Side-chain substitutions in a minibinder for a Fur family regulator

The starting design is a 90-residue minibinder, modelled with its second and third helices lying against a Fur family transcriptional regulator from Fibrobacter.

Target sequence: MILDYMAENPDRIFKASGIAQSLPEVSLSTIYRNLARMEKAGVVQIVGADDNNELQYRYTGPGQCEEKMHLVCKECGKFFHLEGPALKVLQLSVQRSGFELDQQQSVLLGRCSGCSRRRHG

Starting binder sequence: SEREVRRIRRRAEREARRILRRLLRATSVEEARALMREAEYLFADTLDEVRPVDPGVSEEIVRIFERLRREAAKEWREGERRDRERRARQ

In silico complex, binder last:
Amino acid sequence: MILDYMAENPDRIFKASGIAQSLPEVSLSTIYRNLARMEKAGVVQIVGADDNNELQYRYTGPGQCEEKMHLVCKECGKFFHLEGPALKVLQLSVQRSGFELDQQQSVLLGRCSGCSRRRHG
Amino acid sequence: SEREVRRIRRRAEREARRILRRLLRATSVEEARALMREAEYLFADTLDEVRPVDPGVSEEIVRIFERLRREAAKEWREGERRDRERRARQ
């Protein structure tokens, strides 16, 4: 139930408290236990924490070879993707430095263009 | 049994306090997040331990860890503010 709910929304960022609101028949203790298990198994990824230190999770999928890499804006929290030719360029660039990118477990943190424009029009 | 629940609870509280002390010394956002991840694992493991012994205690354990998490958030925000002030003076 929890896993299916999260998998139906793979681009959404979740908190345990938010899942509890969406699945009221599931106890918060069950949600905490399952998030920890799923994170250890690599099915979800911790991508941040809110102002109350509640961890934020994203579904990454079991055993999938995704052709996407995730970007998170540190200012607004919006979730973006790097895929297609742009992702291939990044992979090749990292490979030239003697490094193989683990795109499933890697997340790039930065500032989106919207937040950069607000700072200087 | 009550004795076993008390043992599990005491151990978990002791370990949570240890994590809080380490958080006071955290020097980066990444380090603080790692400590909070460790706290969430401790919390989940505690819930797994207590559930077969006394499932009715699970909500009490949740309340305890939520309180400790809020305390850690306050400590972390204070440390982050001090770090910003230190960098601004450089």

Binder helix 2 meets the target helix bearing Ser29, Tyr32, Arg33, Arg37 and Glu39, and reaches the target's strand residues Ile46 and Leu55. Binder helix 3 runs from target Leu28 to the target loop of Asp51, Asn52 and Asn53. Every structure and every effect on binding described here is computed rather than measured. Each step compares a variant with the working design, the highest-ranked sequence up to that point.

1. What is the verdict on D45M? It is predicted to be detrimental, and the starting design stays. Binder Asp45, on helix 2, has no consistent target partner, yet with methionine there the binder cannot be placed reliably. Losing a negative charge near target Lys40 might matter, but direct contacts do not explain the result.

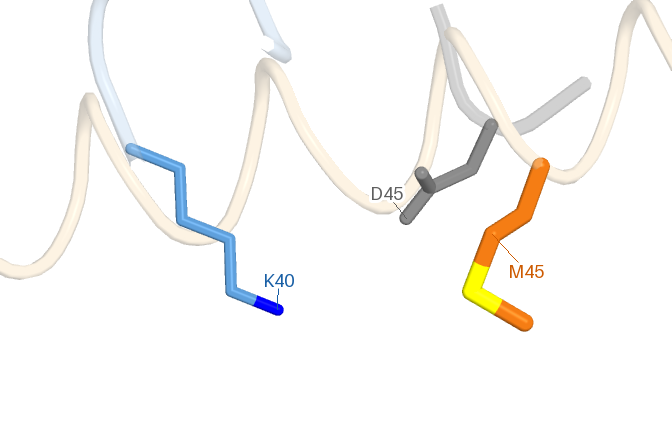
D45M is shown near target Lys40, with the old side chain gray, the new one orange and the target's residues blue. In every panel, a dashed line is a polar contact in that particular model; a bond that most other predictions lack is treated as absent in the text.

2. Does L47R bring about stronger binding than that of the working design? No, predicted binding weakens, so leucine stays. Binder Leu47, on helix 2, rests against target Ser29 and Arg33, whereas the arginine variant finds no dependable position. A likely reason is that a compact nonpolar contact gives way to a long, positive side chain beside a target arginine.

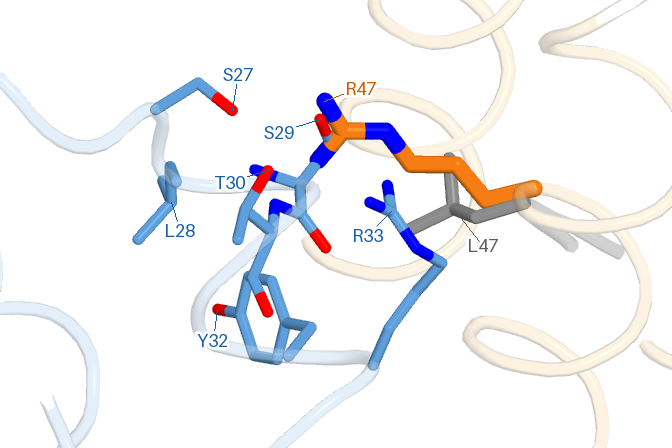
L47R is laid onto the earlier design's pose, with nearby target residues including Ser29, Tyr32 and Arg33.

3. Is R69L a better binder, a worse binder, or equivalent? A worse binder, by prediction, and it is set aside. From helix 3, binder Arg69 hydrogen-bonds to the backbone of target Asn52 and lies against target Asn53 and Glu54. With leucine the placement of the binder becomes uncertain, plausibly because this shorter side chain offers neither the reach nor the hydrogen bond.

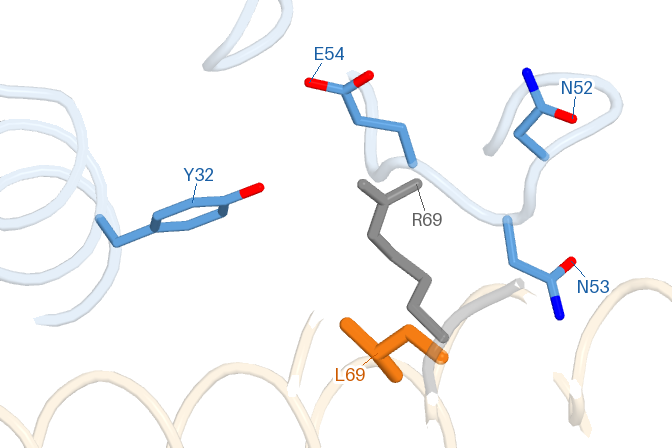
R69L is laid onto the earlier design's pose beside target Tyr32, Asn52, Asn53 and Glu54.

4. Does F43L reduce the binder's affinity for the target? No, it raises the predicted affinity greatly and enters the working design. Both phenylalanine and leucine at this helix 2 position touch target Tyr32. Elsewhere, binder Glu59 gains hydrogen bonds to the side chain and backbone of target Ser29, and binder Met36 reaches target Ala49, while some packing is lost, including that of binder Tyr41 against target Ala36. The smaller leucine may let the helices settle more comfortably around the target's tyrosine ring.

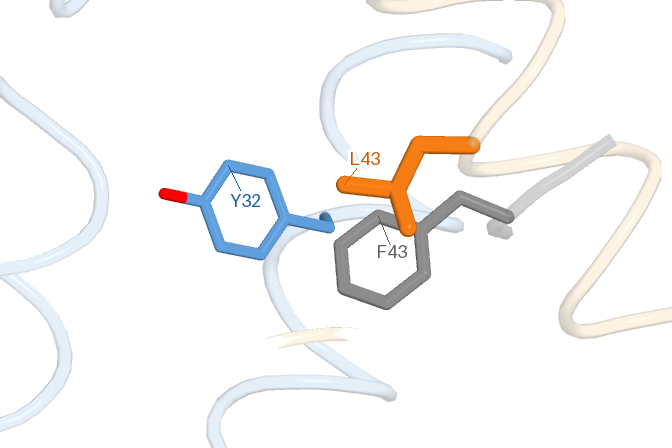
F43L is shown beside target Tyr32.

5. What is the verdict on R69Y? Strongly detrimental in the prediction, so arginine is retained. In the working design, binder Arg69 now hydrogen-bonds to target Tyr32 and lies along target Asn52, Asn53 and Glu54. The tyrosine variant has no well-defined binding arrangement. Tyrosine can donate a hydrogen bond, but its rigid, uncharged ring probably cannot follow the path of a flexible arginine.

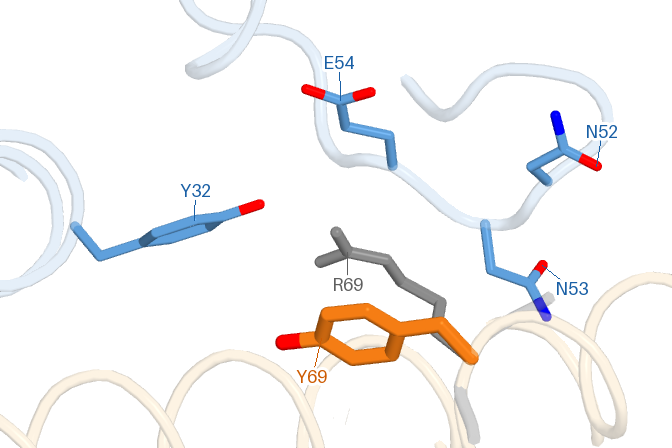
R69Y is laid onto the earlier design's pose beside target Tyr32, Asn52, Asn53 and Glu54.

6. Does S58L bring about stronger binding than that of the working design? Yes, stronger binding is predicted, and it is carried forward with F43L. Binder position 58, on helix 3, only grazes target Ser29 with either side chain, so the contacts leave the gain unexplained. Leucine favors a helix more than serine does and may steady this stretch of the binder.

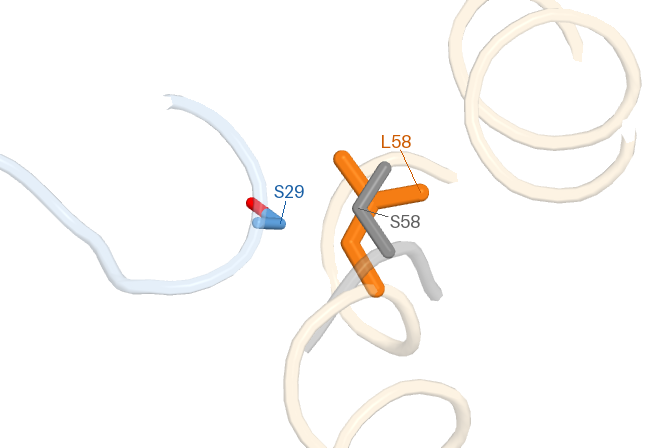
S58L is shown near target Ser29.

7. Is M36Y a better binder, a worse binder, or equivalent? It is modelled as a worse binder and is not kept. Binder Met36, on helix 2, touches target Ala49 and Leu55. Tyrosine preserves both contacts and adds packing and a hydrogen bond with target Asn53, which binder Ala73 now touches too. These additions do not account for the lower rank, though a bulky ring with a polar tip may be costly to fit against the target's strands.

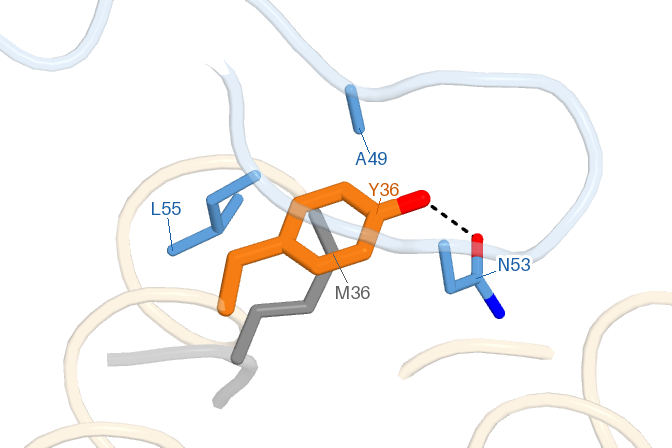
M36Y is shown with target Ala49, Asn53 and Leu55.

8. Does R69M reduce the binder's affinity for the target? Yes, computed affinity falls sharply, and arginine stays. Binder Arg69 hydrogen-bonds to target Tyr32 and touches target Asn53 and Glu54, while methionine holds no lasting contact. Binder Arg70 and Ala73 also let go of target Asn52, and binder Glu40 trades target Tyr32 for Ala36 and Tyr57. Taken with leucine and tyrosine, this suggests that the position needs arginine's charged, hydrogen-bonding tip as well as its length.

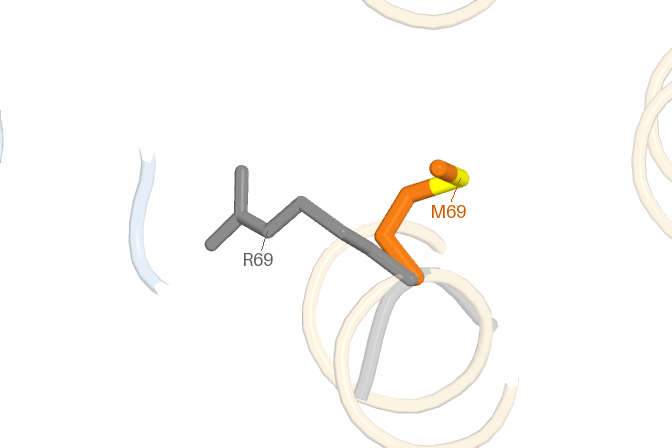
R69M is shown with the old binder laid onto the new pose and no target residue near enough to draw.

9. What is the verdict on R77M? Predicted to be strongly detrimental, it is dropped. Binder Arg77, on helix 3, donates a hydrogen bond to the backbone of target Asp51. Methionine cannot do this and merely brushes target Glu75, and the salt bridge from binder Asp48 to target Arg37 disappears as well. The arginine seems to fasten this end of the helix to the target loop.

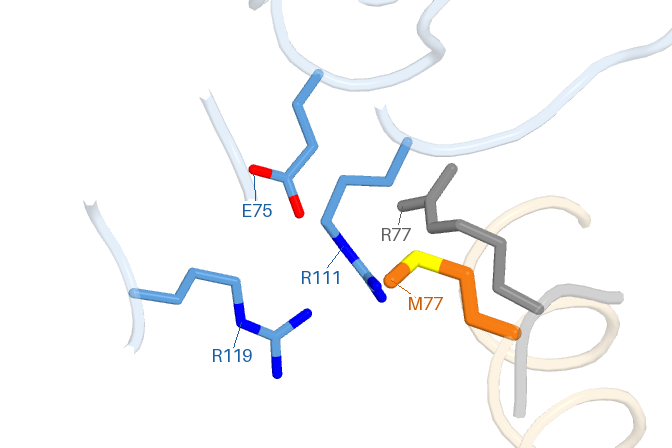
R77M is shown with the old binder laid onto the new pose, near target Glu75, Arg111 and Arg119.

10. Does R33A bring about stronger binding than that of the working design? No, binding is expected to weaken, and the substitution is left out. The binder's own Arg33, on helix 2, leans on target Ile46 and hydrogen-bonds to the backbone of target Gln105. Alanine makes no persistent contact, presumably because a methyl group is too short to bridge the gap.

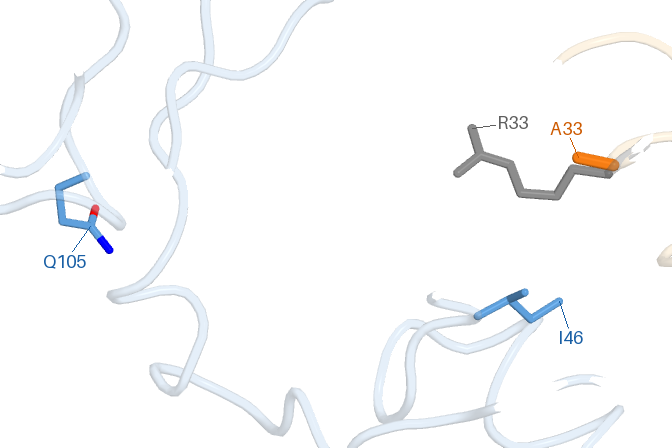
Binder substitution R33A is shown with target Ile46 and Gln105.

11. Is A44D a better binder, a worse binder, or equivalent? A much worse binder in the prediction, so alanine remains. Binder Ala44, on helix 2, sits just within reach of target Tyr32, Arg33 and Ala36, and with aspartate no convincing complex emerges. The carboxylate probably lacks both room and access to water here, even with a target arginine nearby. A residue making only light contact may still need to be small.

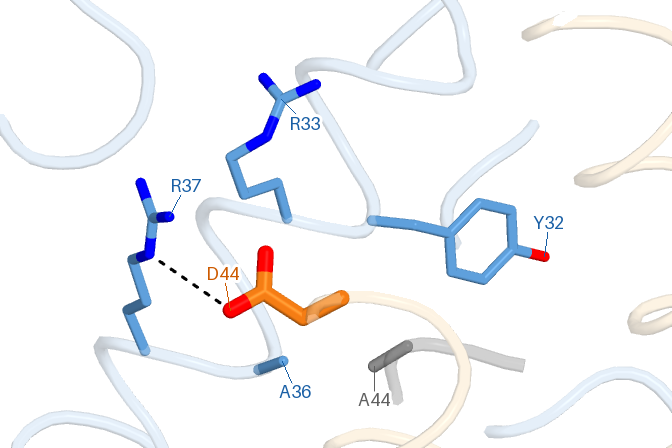
A44D is shown with target Tyr32, Arg33, Ala36 and Arg37.

12. Does E30V reduce the binder's affinity for the target? No, it leaves predicted affinity about as it is, and the working design is unchanged. Neither glutamate nor valine at this helix 2 position keeps in contact with the target, which may be why such different side chains are tolerated.

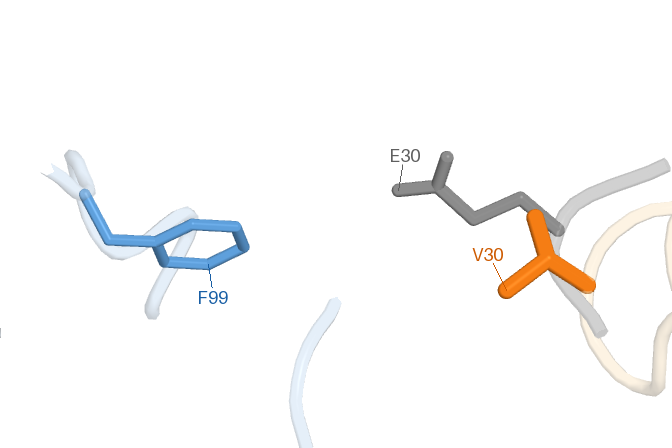
E30V is shown with target Phe99.

13. What is the verdict on E40D? Strongly detrimental as computed, and glutamate is kept. Binder Glu40, on helix 2, fits against target Tyr32 and Leu55, whereas aspartate only skims these and their neighbors. The binder shifts, gaining a salt bridge from its Arg33 to target Glu39 but losing the hydrogen bond from its Tyr41 to that residue. Binder Met36 and Arg37 also part from target Ala49 and Ile46, respectively. Since the charge is the same, glutamate's extra methylene appears to be what matters.

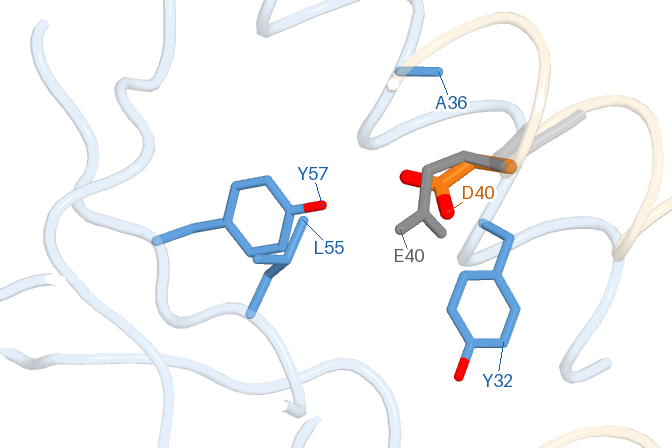
E40D is shown with the old binder laid onto the new pose, near target Tyr32, Ala36, Leu55 and Tyr57.

14. Does A73N bring about stronger binding than that of the working design? No, predicted binding roughly matches it, and alanine stays. Binder Ala73, on helix 3, touches target Asn52. Asparagine keeps that contact and adds hydrogen bonds to target Asn53 and the backbone of target Asp51. Among other changes, binder Glu40 gains a hydrogen bond to target Tyr57, but target Tyr32 loses its hydrogen bond from binder Arg69 and its packing with binder Glu66. The gains and losses may simply cancel.

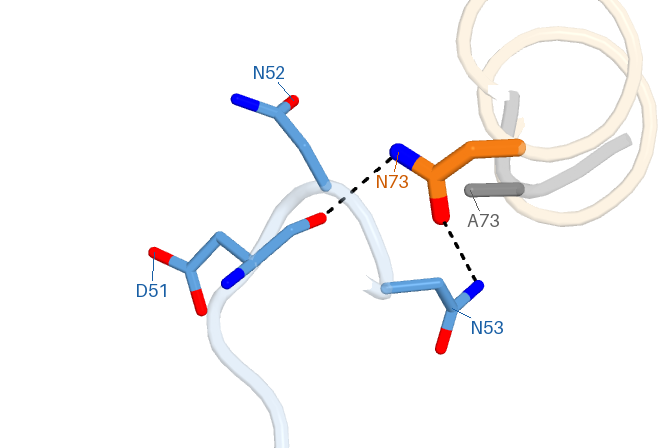
A73N is shown with target Asp51, Asn52 and Asn53.

15. Is M36L a better binder, a worse binder, or equivalent? A better binder, by prediction, and the substitution joins the working design. Where binder Met36 touches target Ala49 and Leu55, leucine touches target Asn53 and Leu55, and the backbone of binder Arg69 gains a hydrogen bond to target Asn53. Considering tyrosine as well, this spot seems to suit a compact nonpolar side chain better than a flexible or aromatic one.

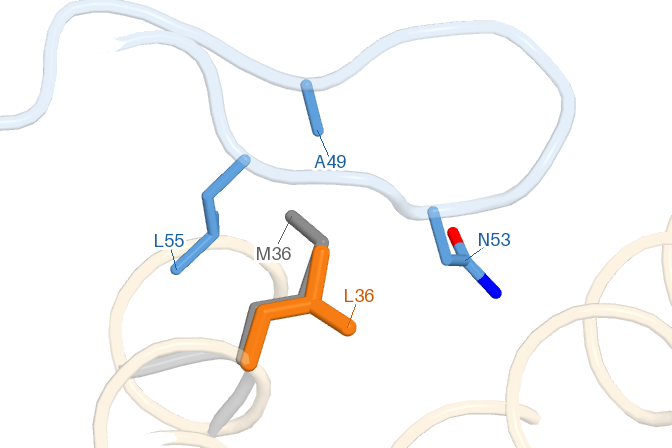
M36L is shown with the old binder laid onto the new pose, beside target Ala49, Asn53 and Leu55.

16. Does E66V reduce the binder's affinity for the target? Yes, it greatly reduces modelled affinity and is discarded. Binder Glu66, on helix 3, both lies against target Tyr32 and hydrogen-bonds to it, while the valine variant cannot be docked with any certainty. Valine's short side chain forms no hydrogen bond and is less suited to a helix, and either feature could contribute.

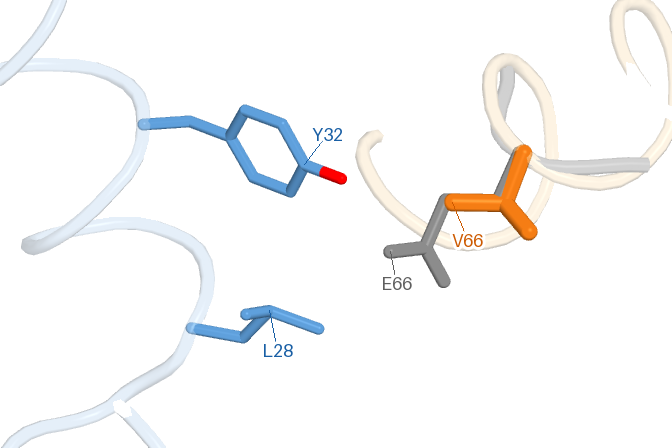
E66V is laid onto the earlier design's pose beside target Leu28 and Tyr32.

17. What is the verdict on E66W? It is predicted to be strongly detrimental, so glutamate stays. In place of binder Glu66's contacts with target Tyr32, tryptophan lies against target Asn52 and Glu54, and the binder sits in a different orientation. With both a small and a large hydrophobic replacement faring poorly, glutamate's ability to accept a hydrogen bond from the tyrosine looks important.

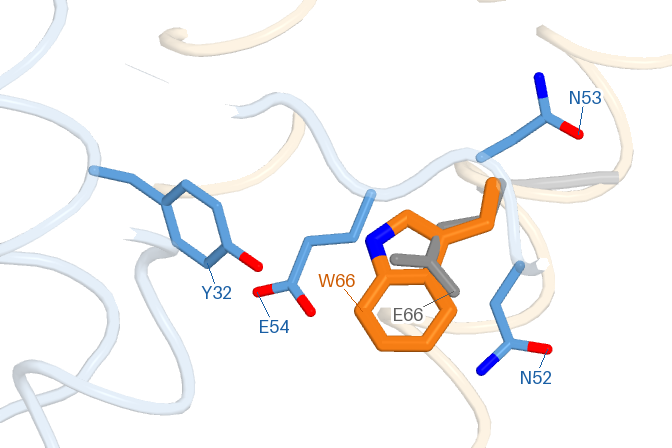
E66W is shown with the old binder laid onto the new pose, near target Tyr32, Asn52, Asn53 and Glu54.

The highest-ranked design of the series is F43L/S58L/M36L. It is predicted to bind far better than the starting design, and its interface is modelled with confidence.

Final binder sequence: SEREVRRIRRRAEREARRILRRLLRATSVEEARALLREAEYLLADTLDEVRPVDPGVLEEIVRIFERLRREAAKEWREGERRDRERRARQ

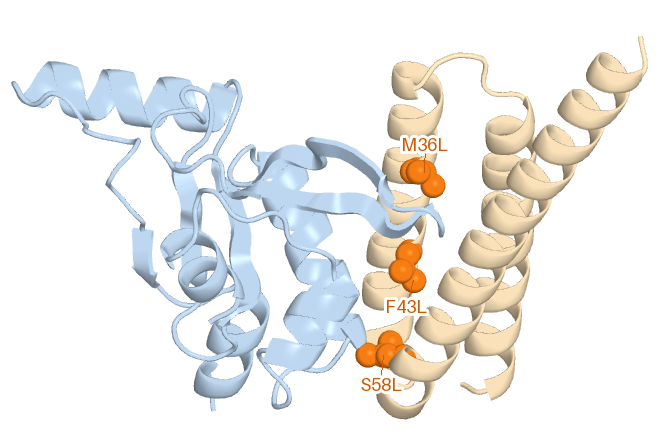
The whole final complex has the target in pale blue and the binder in pale orange, with the substituted side chains Leu36, Leu43 and Leu58 as orange spheres.

The predictions favor a binder that surrounds target Tyr32 with moderately sized nonpolar side chains and long polar ones. Binder Leu43 and Val62 supply packing, binder Glu66 and Arg69 supply hydrogen bonds, and binder Glu40 spans from this tyrosine to target Leu55 and Tyr57. Leucine is also favored at binder position 36, against target Asn53 and Leu55, at 47, against target Ser29 and Arg33, and at 58, where its benefit may be indirect.

Around this center, the favored design uses long, charged side chains. Binder Arg33 and Arg77 reach the target backbone at Val47 and Asp51, respectively, and replacing either lowers predicted binding. Binder Asp48 pairs with target Arg33 and Arg37, binder Arg37 pairs with target Glu39, and binder Glu59 hydrogen-bonds to target Ser27 and Ser29, although no substitution tests these positions.

On the binder, the predictions argue against aromatic rings at 36 and 43, aspartate at 40 or 44, methionine at 45, arginine at 47, and hydrophobic replacements for Glu66, Arg69 or Arg77. Extra contacts alone do not ensure a higher rank, and the favored side chains are those whose size and polarity appear to match the patch of target they face.